Mutating an antibody Fv against a YcgL domain-containing protein

The target is a YcgL domain-containing protein from Comamonadaceae.

Target sequence (residues named without a prefix): MQLDVYRRREPAHKLSYLIVPAGHEIPQEATSTEWTAHARSVELDEHADELVEYGIEHPEQQLEQKGYAITSLDHQLEERD

Starting Fv (heavy chain H: and light chain L:, each numbered sequentially): VH: QVQLQESGPGLVKPSETLSLTCTVSGFSNSLRSWHWVRQAPGKGLEWLGVIIDESPVHYNTPFTSRLTISVDTSKNQFSLKLSSVTAADTAVYYCARIKGSGLQHWGQGTLVTVSS VL: EIVLTQSPDFQSVTPKEKVTITCRASQSVSKYLHWYQQKPDQSPKLLIKHATTLESGIPSRFSGSGSGTDFTLTINSLEAEDAATYYCQQGTSLERTFGQGTKLEIK

Predicted structure:
């Protein structure tokens, strides 16, 4: 499965990441804030551990359950300088 | 080719702080995450925590009150500090790194003994 | 927390035999389960990623199978150098966990 990766700035200098199937639009429940394209056509099976590094837990499970996966609120990354 | 090397004191007294450094050499364009794993003598592997892109950190739950992982990017080093150690913290300590999937790169490990 | 339980803890085996090691997860990890080999006094070495994919340089006698909660590592014709401890590890959450290990010895 190919994925598109988006990044969003959060309060307190945190970052969230969103993944959707490649070529799909950002889900309507996620469009309330600006998402910036970060990477395109990332293969899920080859990069799953790296997606978890973005604070996206159980990425395949989230994709199966809701059609996208997103950084958990308690695992947001701090933006470097 | 990325290489990892642990360093630090091999002997630490009970109740003190265990302090280790992992030095990264052989360049990588991306420093995604830096993991610590330990292994008590005759026991299995125990994941301790990770620091991602110099922050944030995520610790194995039992260690959240005692463990600190930090990075010094100017020296290509990351550190582990474990406070209030006991004999149960005697182990070989490894630093490791994910590239793509799985912990592909491991240091050689360093034995830390907690004893009077 | 995702608990990984391996079976058996220990097995004494004869060269050329087929060896099967299992790993059961307390909840689904999909295919994001990895296998490591650790020989005495050495660092762990990644053998299999994503349940079934051999890491580069790993002999074809090693294979992995499974998805979800039940996973198997198979060594189809055991060689003497395969005497080691084998660990499964899940990579679907930030708090990674290892199985307790399976030690293989050669008779």
């Amino acid at each position: 499965m190919q994925l598109d990766v988006y990044r969003r700035r959060e309060p307190a200098h945190k970052l969230s990441y969103l993944i959707v199937p490649a070529g799909h639009e950002i889900p309507q429940e996620a469009t309330s804030t600006e998402w910036t394209a970060h990477a395109r056509s990332v293969e899920l099976d080859e990069h799953a551990d790296e997606l978890v590094e973005y604070g996206i837990e159980h990425p395949e499970q989230q994709l199966e359950q809701k059609g996208y996966a997103i950084t958990s609120l308690d695992h947001q990354l701090e933006e470097r300088d | 080719q990325v290489q990892l090397q642990e360093s630090g004191p091999g002997l630490v007294k009970p109740s003190e702080t265990l302090s280790l450094t992992c030095t990264v050499s052989g360049f990588s364009n991306s420093l995604r995450s830096w993991h610590w794993v330990r292994q008590a003598p005759g026991k299995g592997l125990e994941w301790l925590g990770v620091i991602i892109d110099e922050s944030p950190v995520h610790y194995n739950t039992p260690f959240t009150s005692r463990l600190t992982i930090s990075v010094d990017t100017s020296k290509n080093q990351f550190s582990l500090k474990l406070s209030s150690v006991t004999a149960a913290d005697t182990a070989v300590y490894y630093c490791a790194r994910i590239k793509g999937s799985g912990l592909q790169h491991w240091g050689q490990g360093t034995l830390v003994t907690v004893s009077s | 927390e995702i608990v990984l339980t391996q079976s058996p803890d220990f097995q004494s085996v004869t060269p050329k035999e087929k060896v099967t090691i299992t790993c059961r997860a307390s909840q689904s990890v999909s295919k994001y389960l990895h296998w490591y080999q650790q020989k005495p006094d050495q660092s762990p070495k990644l053998l299999i990623k994503h349940a079934t994919t051999l890491e580069s340089g790993i002999p074809s006698r090693f294979s992995g199978s499974g998805s979800g909660t039940d996973f198997t590592l198979t060594i189809n014709s055991l060689e003497a150098e395969d005497a080691a401890t084998y660990y499964c590890q899940q990579g679907t959450s930030l708090e990674r966990t290892f199985g307790q290990g399976t030690k293989l010895e050669i008779k």

All structures and changes in binding described here are computed predictions, not laboratory measurements.

Problem 1. With the starting Fv as the baseline, what does L:Lys31Tyr + L:Arg96Gly, in CDR-L1 and CDR-L3, do?

Solution. The variant comes out behind in the prediction and is dropped. L:Lys31 only grazes Glu60, but L:Arg96 forms a salt bridge with Glu53 and a hydrogen bond to the Asp49 backbone. Glycine has no side chain to do either, a plausible cost, although the variant cannot be placed reliably on the target.

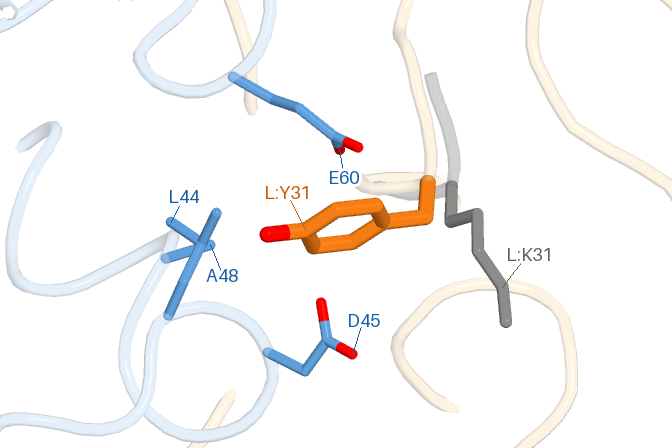
L:Lys31Tyr laid onto the baseline pose, with the old side chain gray, the new one orange, and target residues Leu44, Asp45, Ala48 and Glu60 blue. These views use one predicted model apiece and draw its polar contacts as dashes; the text follows the consensus of the predictions, so the two can differ.

Problem 2. How does H:Pro56Ala + L:Leu94Gln, in CDR-H2 and CDR-L3, fare?

Solution. It is expected to be a stronger binder and becomes the baseline. H:Ala56 rests against Leu77 as the proline does, while L:Gln94 trades leucine's packing against Val52 and His75 for several light contacts. The pose shifts, bringing H:Ile52 against Tyr54 and giving H:Asp53 a hydrogen bond to Tyr17, while L:Ser30 loses its bond to Glu60. Neither mutation can be credited alone.

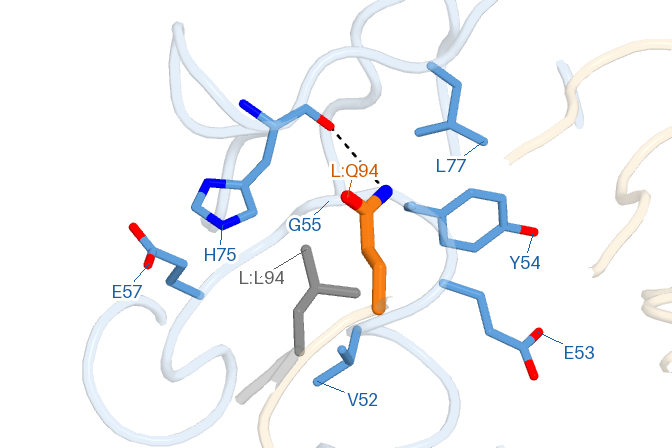
L:Leu94Gln beside target residues Val52, Glu53, Gly55 and His75.

Problem 3. What follows from H:Lys99Asn + L:His50Tyr, in CDR-H3 and CDR-L2?

Solution. The prediction is about level, so the baseline stays. Both residues at H:99 merely brush Glu50. L:Tyr50 replaces histidine's contact with His47 by packing against Ala48 and hydrogen bonding to the Ala48 and Asp49 backbones. Losses elsewhere, including the backbone-to-backbone bond between H:Gly100 and Glu50, may offset these gains.

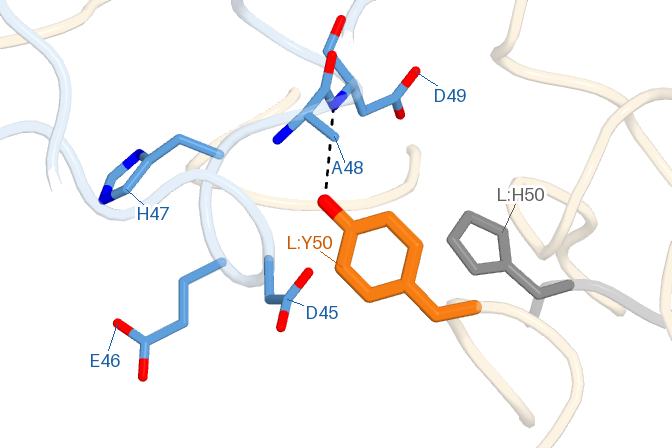
L:His50Tyr beside the target stretch from Asp45 to Asp49.

Problem 4. H:Ile52Trp + H:Gly100Lys enlarges residues in CDR-H2 and CDR-H3. What is the effect?

Solution. This variant falls far behind in the prediction and is discarded. In the baseline, H:Ile52 nestles against Glu53, Tyr54 and Leu77, and the H:Gly100 backbone hydrogen bonds to Glu50. Tryptophan may be too bulky, or lysine may disturb a loop shape that glycine allows, but there is no dependable pose to check either idea.

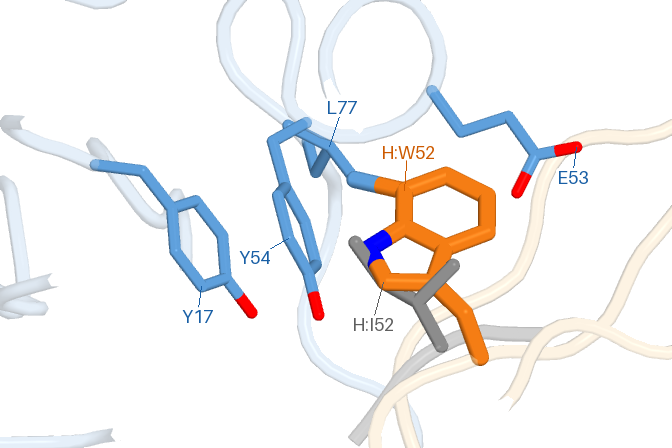
H:Ile52Trp with target residues Tyr17, Glu53, Tyr54 and Leu77.

Problem 5. What does L:His50Thr, in CDR-L2, do on its own?

Solution. Predicted binding is essentially unchanged, and histidine stays. The shorter threonine loses the contact with His47 and finds no lasting replacement, and the bond from H:Asp53 to Tyr17 also disappears. With the tyrosine result, this suggests that L:50 is a tolerant position.

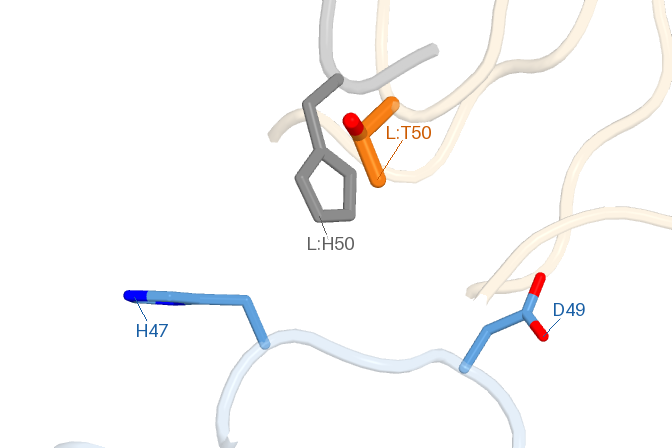
L:His50Thr with target residues His47 and Asp49.

Problem 6. How does H:Leu31Arg, which adds a positive charge to CDR-H1, compare with the baseline?

Solution. It comes out ahead in the prediction and is carried forward. Leucine lies against Val5, Leu44 and Tyr54, whereas arginine forms a salt bridge with Glu50 and a hydrogen bond to Tyr54. Pairing with this acidic surface appears to be worth more than the hydrophobic contact, even though L:Arg96 loses its salt bridge with Glu53.

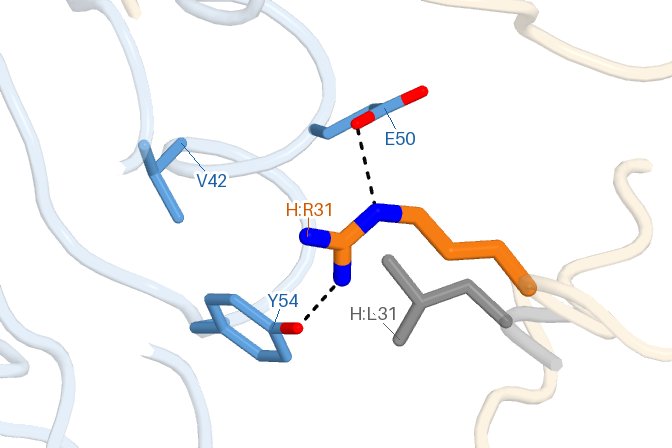
H:Leu31Arg, with the earlier binder laid onto the new pose, near target residues Val42, Glu50 and Tyr54.

Problem 7. What happens with H:Ile98Arg, in CDR-H3?

Solution. A stronger binder is expected, and the mutation joins the baseline. Isoleucine touches Asp49 and Glu53 but cannot balance their charge. Arginine lies along Asp49, Glu50 and Glu53 and forms a salt bridge with Glu53, while L:Arg96 regains its own. A long, positive side chain seems well matched to this cluster of carboxylates.

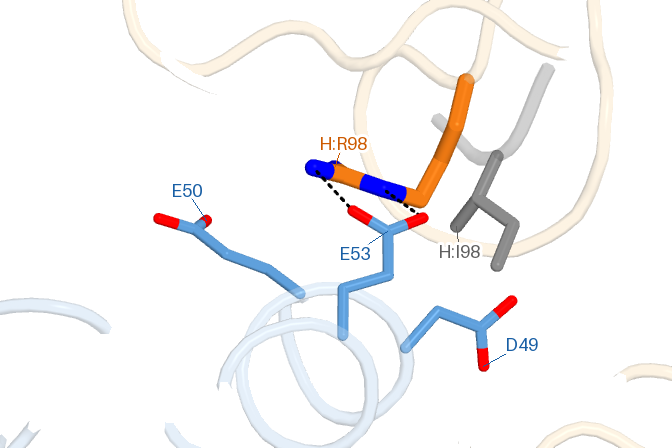
H:Ile98Arg with target residues Asp49, Glu50 and Glu53.

Problem 8. Where does L:Gln94Tyr + L:Arg96Thr, both in CDR-L3, land?

Solution. It lands behind in the prediction and is not kept. In the current baseline, L:Gln94 hydrogen bonds to the Glu53 and His75 backbones, whereas tyrosine only leans on His75. Threonine gives up arginine's salt bridge with Glu53 and makes no stable contact. Either loss of polar pairing could be responsible.

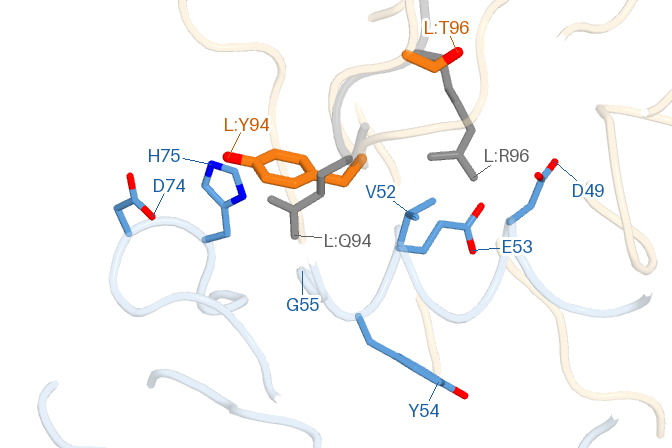
L:Gln94Tyr + L:Arg96Thr near target residues Asp49, Glu53, Gly55 and His75.

Problem 9. H:Arg98Ile + L:Gln94Leu restores two starting residues. What is the result?

Solution. The variant is expected to be a much weaker binder, so arginine and glutamine remain. H:Ile98 touches only Asp49 and cannot form the salt bridge with Glu53. L:Leu94 sits against Glu53, Gly55 and His75 but lacks glutamine's hydrogen bonds. Variant 7 already supports arginine at H:98, but glutamine's share is not isolated.

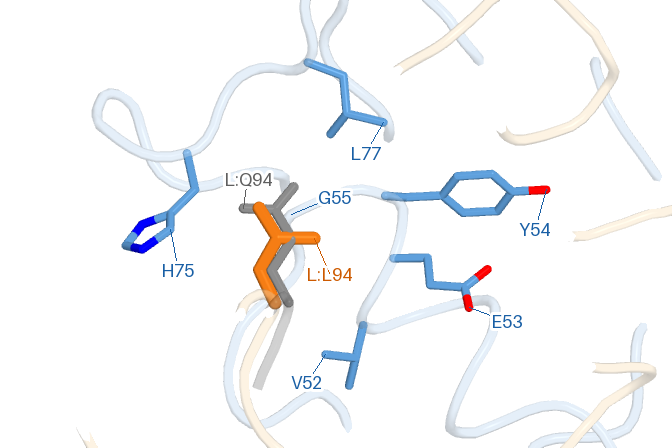
L:Gln94Leu near target residues Glu53, Gly55 and His75.

Problem 10. What does H:Glu54Gln + L:Gly91Lys, in CDR-H2 and CDR-L3, do?

Solution. It roughly ties in the prediction, leaving the baseline in place. H:Glu54 has no persistent contact, while H:Gln54 bonds to Arg80 through its backbone. L:Gly91 skims Asp49 and Val52, and lysine reaches Asp49 and Glu53 without forming a salt bridge. Simply placing a positive charge near acids may not be enough.

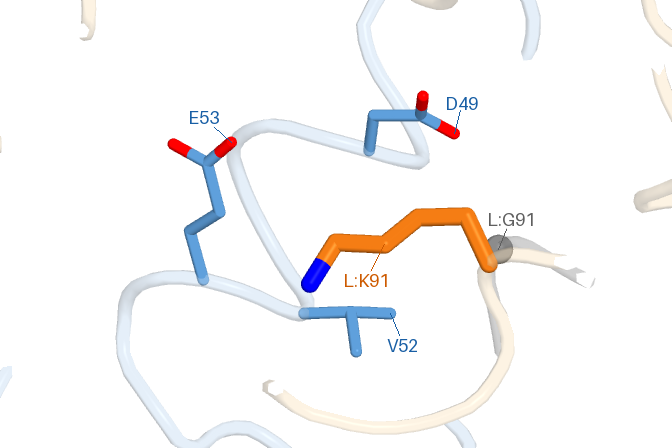
L:Gly91Lys with target residues Asp49, Val52 and Glu53.

Problem 11. How does H:Ile51Leu + L:Thr92Ile, in the same two loops, fare?

Solution. It is expected to bind about as well as the baseline and is not adopted. Neither residue at H:51 holds a contact with the target, and both residues at L:92 only graze Val52. These side chains probably lie too far from the target to matter much.

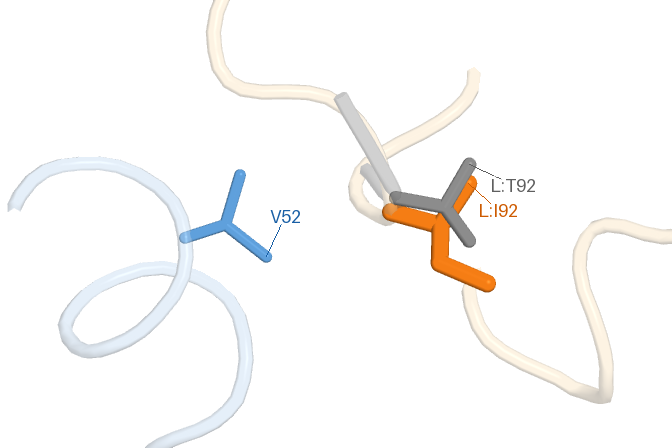
L:Thr92Ile beside target residue Val52.

Problem 12. H:Ser55Arg + L:Gly91Asp adds a positive charge to CDR-H2 and a negative one to CDR-L3. What follows?

Solution. The prediction puts it far behind, and it is dropped. H:Arg55 keeps serine's backbone bond with Arg80 and gains a salt bridge with Glu79, but it sits close to Arg7 and Arg9. L:Asp91 puts a carboxylate beside Asp49, which glycine hardly touches. Repulsion between like charges at either or both sites is the likely cause.

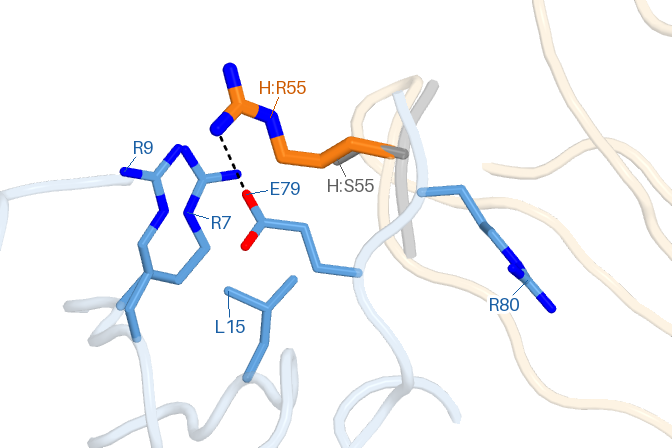
H:Ser55Arg with target residues Arg7, Arg9, Glu79 and Arg80.

Problem 13. What about H:Ser55Glu + H:Ser101Asn, in CDR-H2 and CDR-H3?

Solution. The pair comes out ahead in the prediction and enters the baseline. H:Glu55 retains the backbone bond with Arg80 and adds a salt bridge with Arg7. Where H:Ser101 bonds only to the Glu46 backbone, the asparagine amide reaches the backbones of Asp45, Glu46, Ala48 and Asp49. Both changes look helpful, though their contributions cannot be separated.

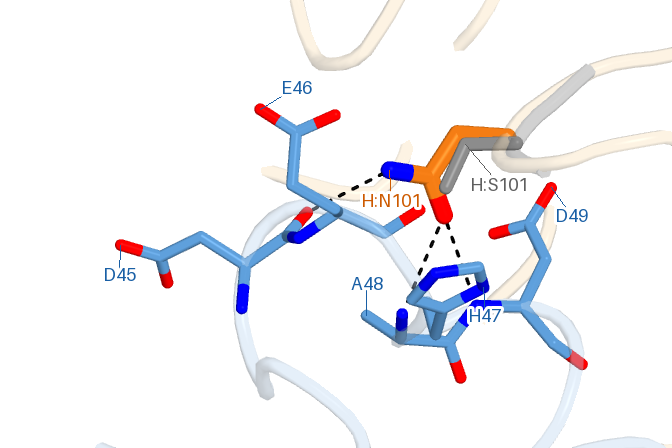
H:Ser101Asn beside the target stretch from Asp45 to Asp49.

Problem 14. How does H:Arg32Asn + H:Val57Ile, in CDR-H1 and CDR-H2, compare?

Solution. This variant is expected to be a stronger binder, and both mutations are kept. Neither residue at H:32 steadily engages the target. H:Ile57 preserves valine's backbone bond with Glu78 but packs against Arg80 instead, and H:Tyr59 now meets Glu78. Better packing here may explain the gain, though an indirect effect from H:32 remains possible.

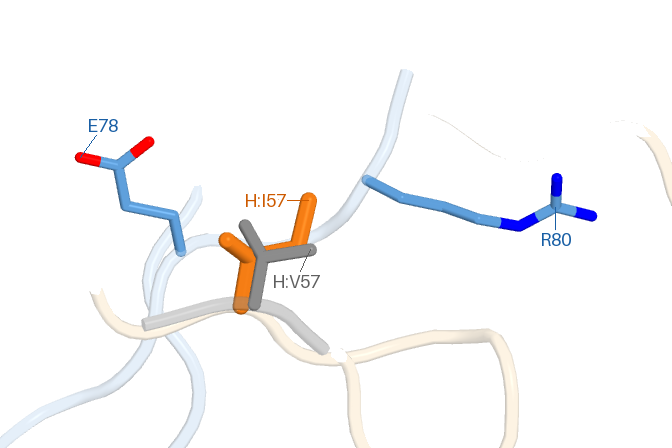
H:Val57Ile with target residues Glu78 and Arg80.

Problem 15. What is the effect of H:Ile52Phe + L:Gln94Ile, in CDR-H2 and CDR-L3?

Solution. A weaker binder is expected, so the baseline holds. H:Phe52 exchanges isoleucine's contact with Leu77 for one with Glu50, and neighboring H:Asp53 loses its bond to Tyr54. L:Ile94 packs against Val52, Glu53, His75 and Leu77 but cannot make glutamine's bonds to the target backbone. The new packing apparently fails to repay these losses.

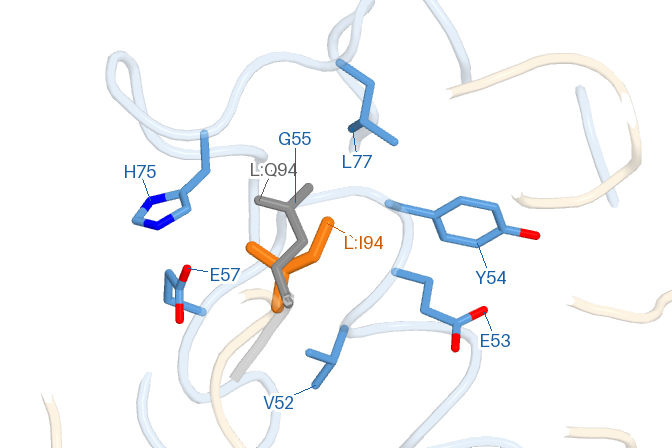
L:Gln94Ile near target residues Val52, Glu53, His75 and Leu77.

Problem 16. Where does H:Tyr59His + L:Ser93Phe, also in CDR-H2 and CDR-L3, land?

Solution. It comes out about even in the prediction and is not kept. Histidine touches Glu78 more lightly than tyrosine does. Phenylalanine, like serine, only brushes Val52, and adds a faint contact with target His58. Both positions seem peripheral.

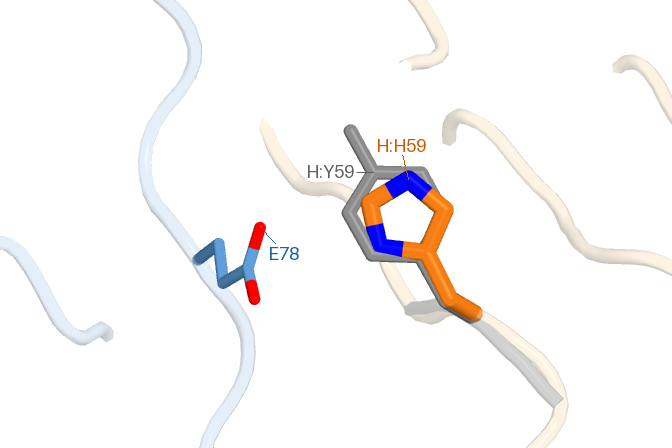
H:Tyr59His beside target residue Glu78.

The best design overall is variant 14, which comes out far ahead of the starting Fv in the prediction and has a confidently modelled interface. It carries H:Leu31Arg + H:Arg32Asn + H:Ser55Glu + H:Pro56Ala + H:Val57Ile + H:Ile98Arg + H:Ser101Asn + L:Leu94Gln.

Final sequence: VH: QVQLQESGPGLVKPSETLSLTCTVSGFSNSRNSWHWVRQAPGKGLEWLGVIIDEEAIHYNTPFTSRLTISVDTSKNQFSLKLSSVTAADTAVYYCARRKGNGLQHWGQGTLVTVSS VL: EIVLTQSPDFQSVTPKEKVTITCRASQSVSKYLHWYQQKPDQSPKLLIKHATTLESGIPSRFSGSGSGTDFTLTINSLEAEDAATYYCQQGTSQERTFGQGTKLEIK

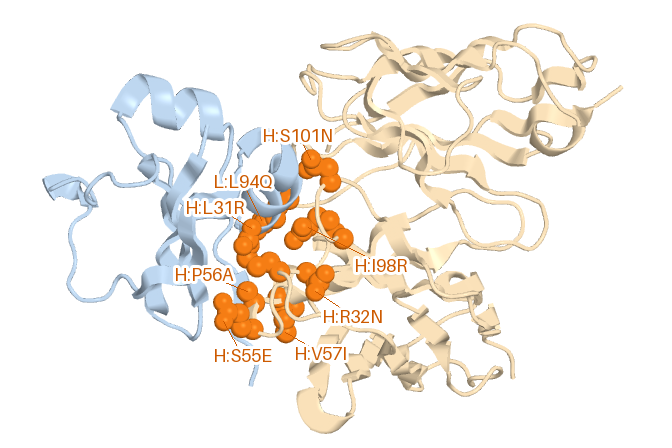
The whole final complex, with the target pale blue, the binder pale orange and the side chains that differ from the start as orange spheres.

For this target, the predictions favor long, positive side chains that form salt bridges with its acidic cluster: H:Arg31 with Glu50, and H:Arg98 and L:Arg96 with Glu53. The first two have the clearest support, since each is tested alone. Around them, H:Ser33 and H:His35 hydrogen bond to Glu53, and L:His34 to Asp49.

Evidence from paired mutations also favors amides that bond to the target backbone at H:101 and L:94, an acid facing Arg7 at H:55, and modest aliphatic side chains at H:52, H:56 and H:57 against Leu77 and Arg80. H:51, H:59, H:99, L:50, L:92 and L:93 appear to tolerate the substitutions tried.

The same paired evidence suggests what the predictions disfavor: aromatic bulk at H:52, lysine in place of H:Gly100, loss of L:Arg96, a hydrophobic or aromatic replacement for L:Gln94, and like charges facing each other, as with arginine at H:55 or aspartate at L:91.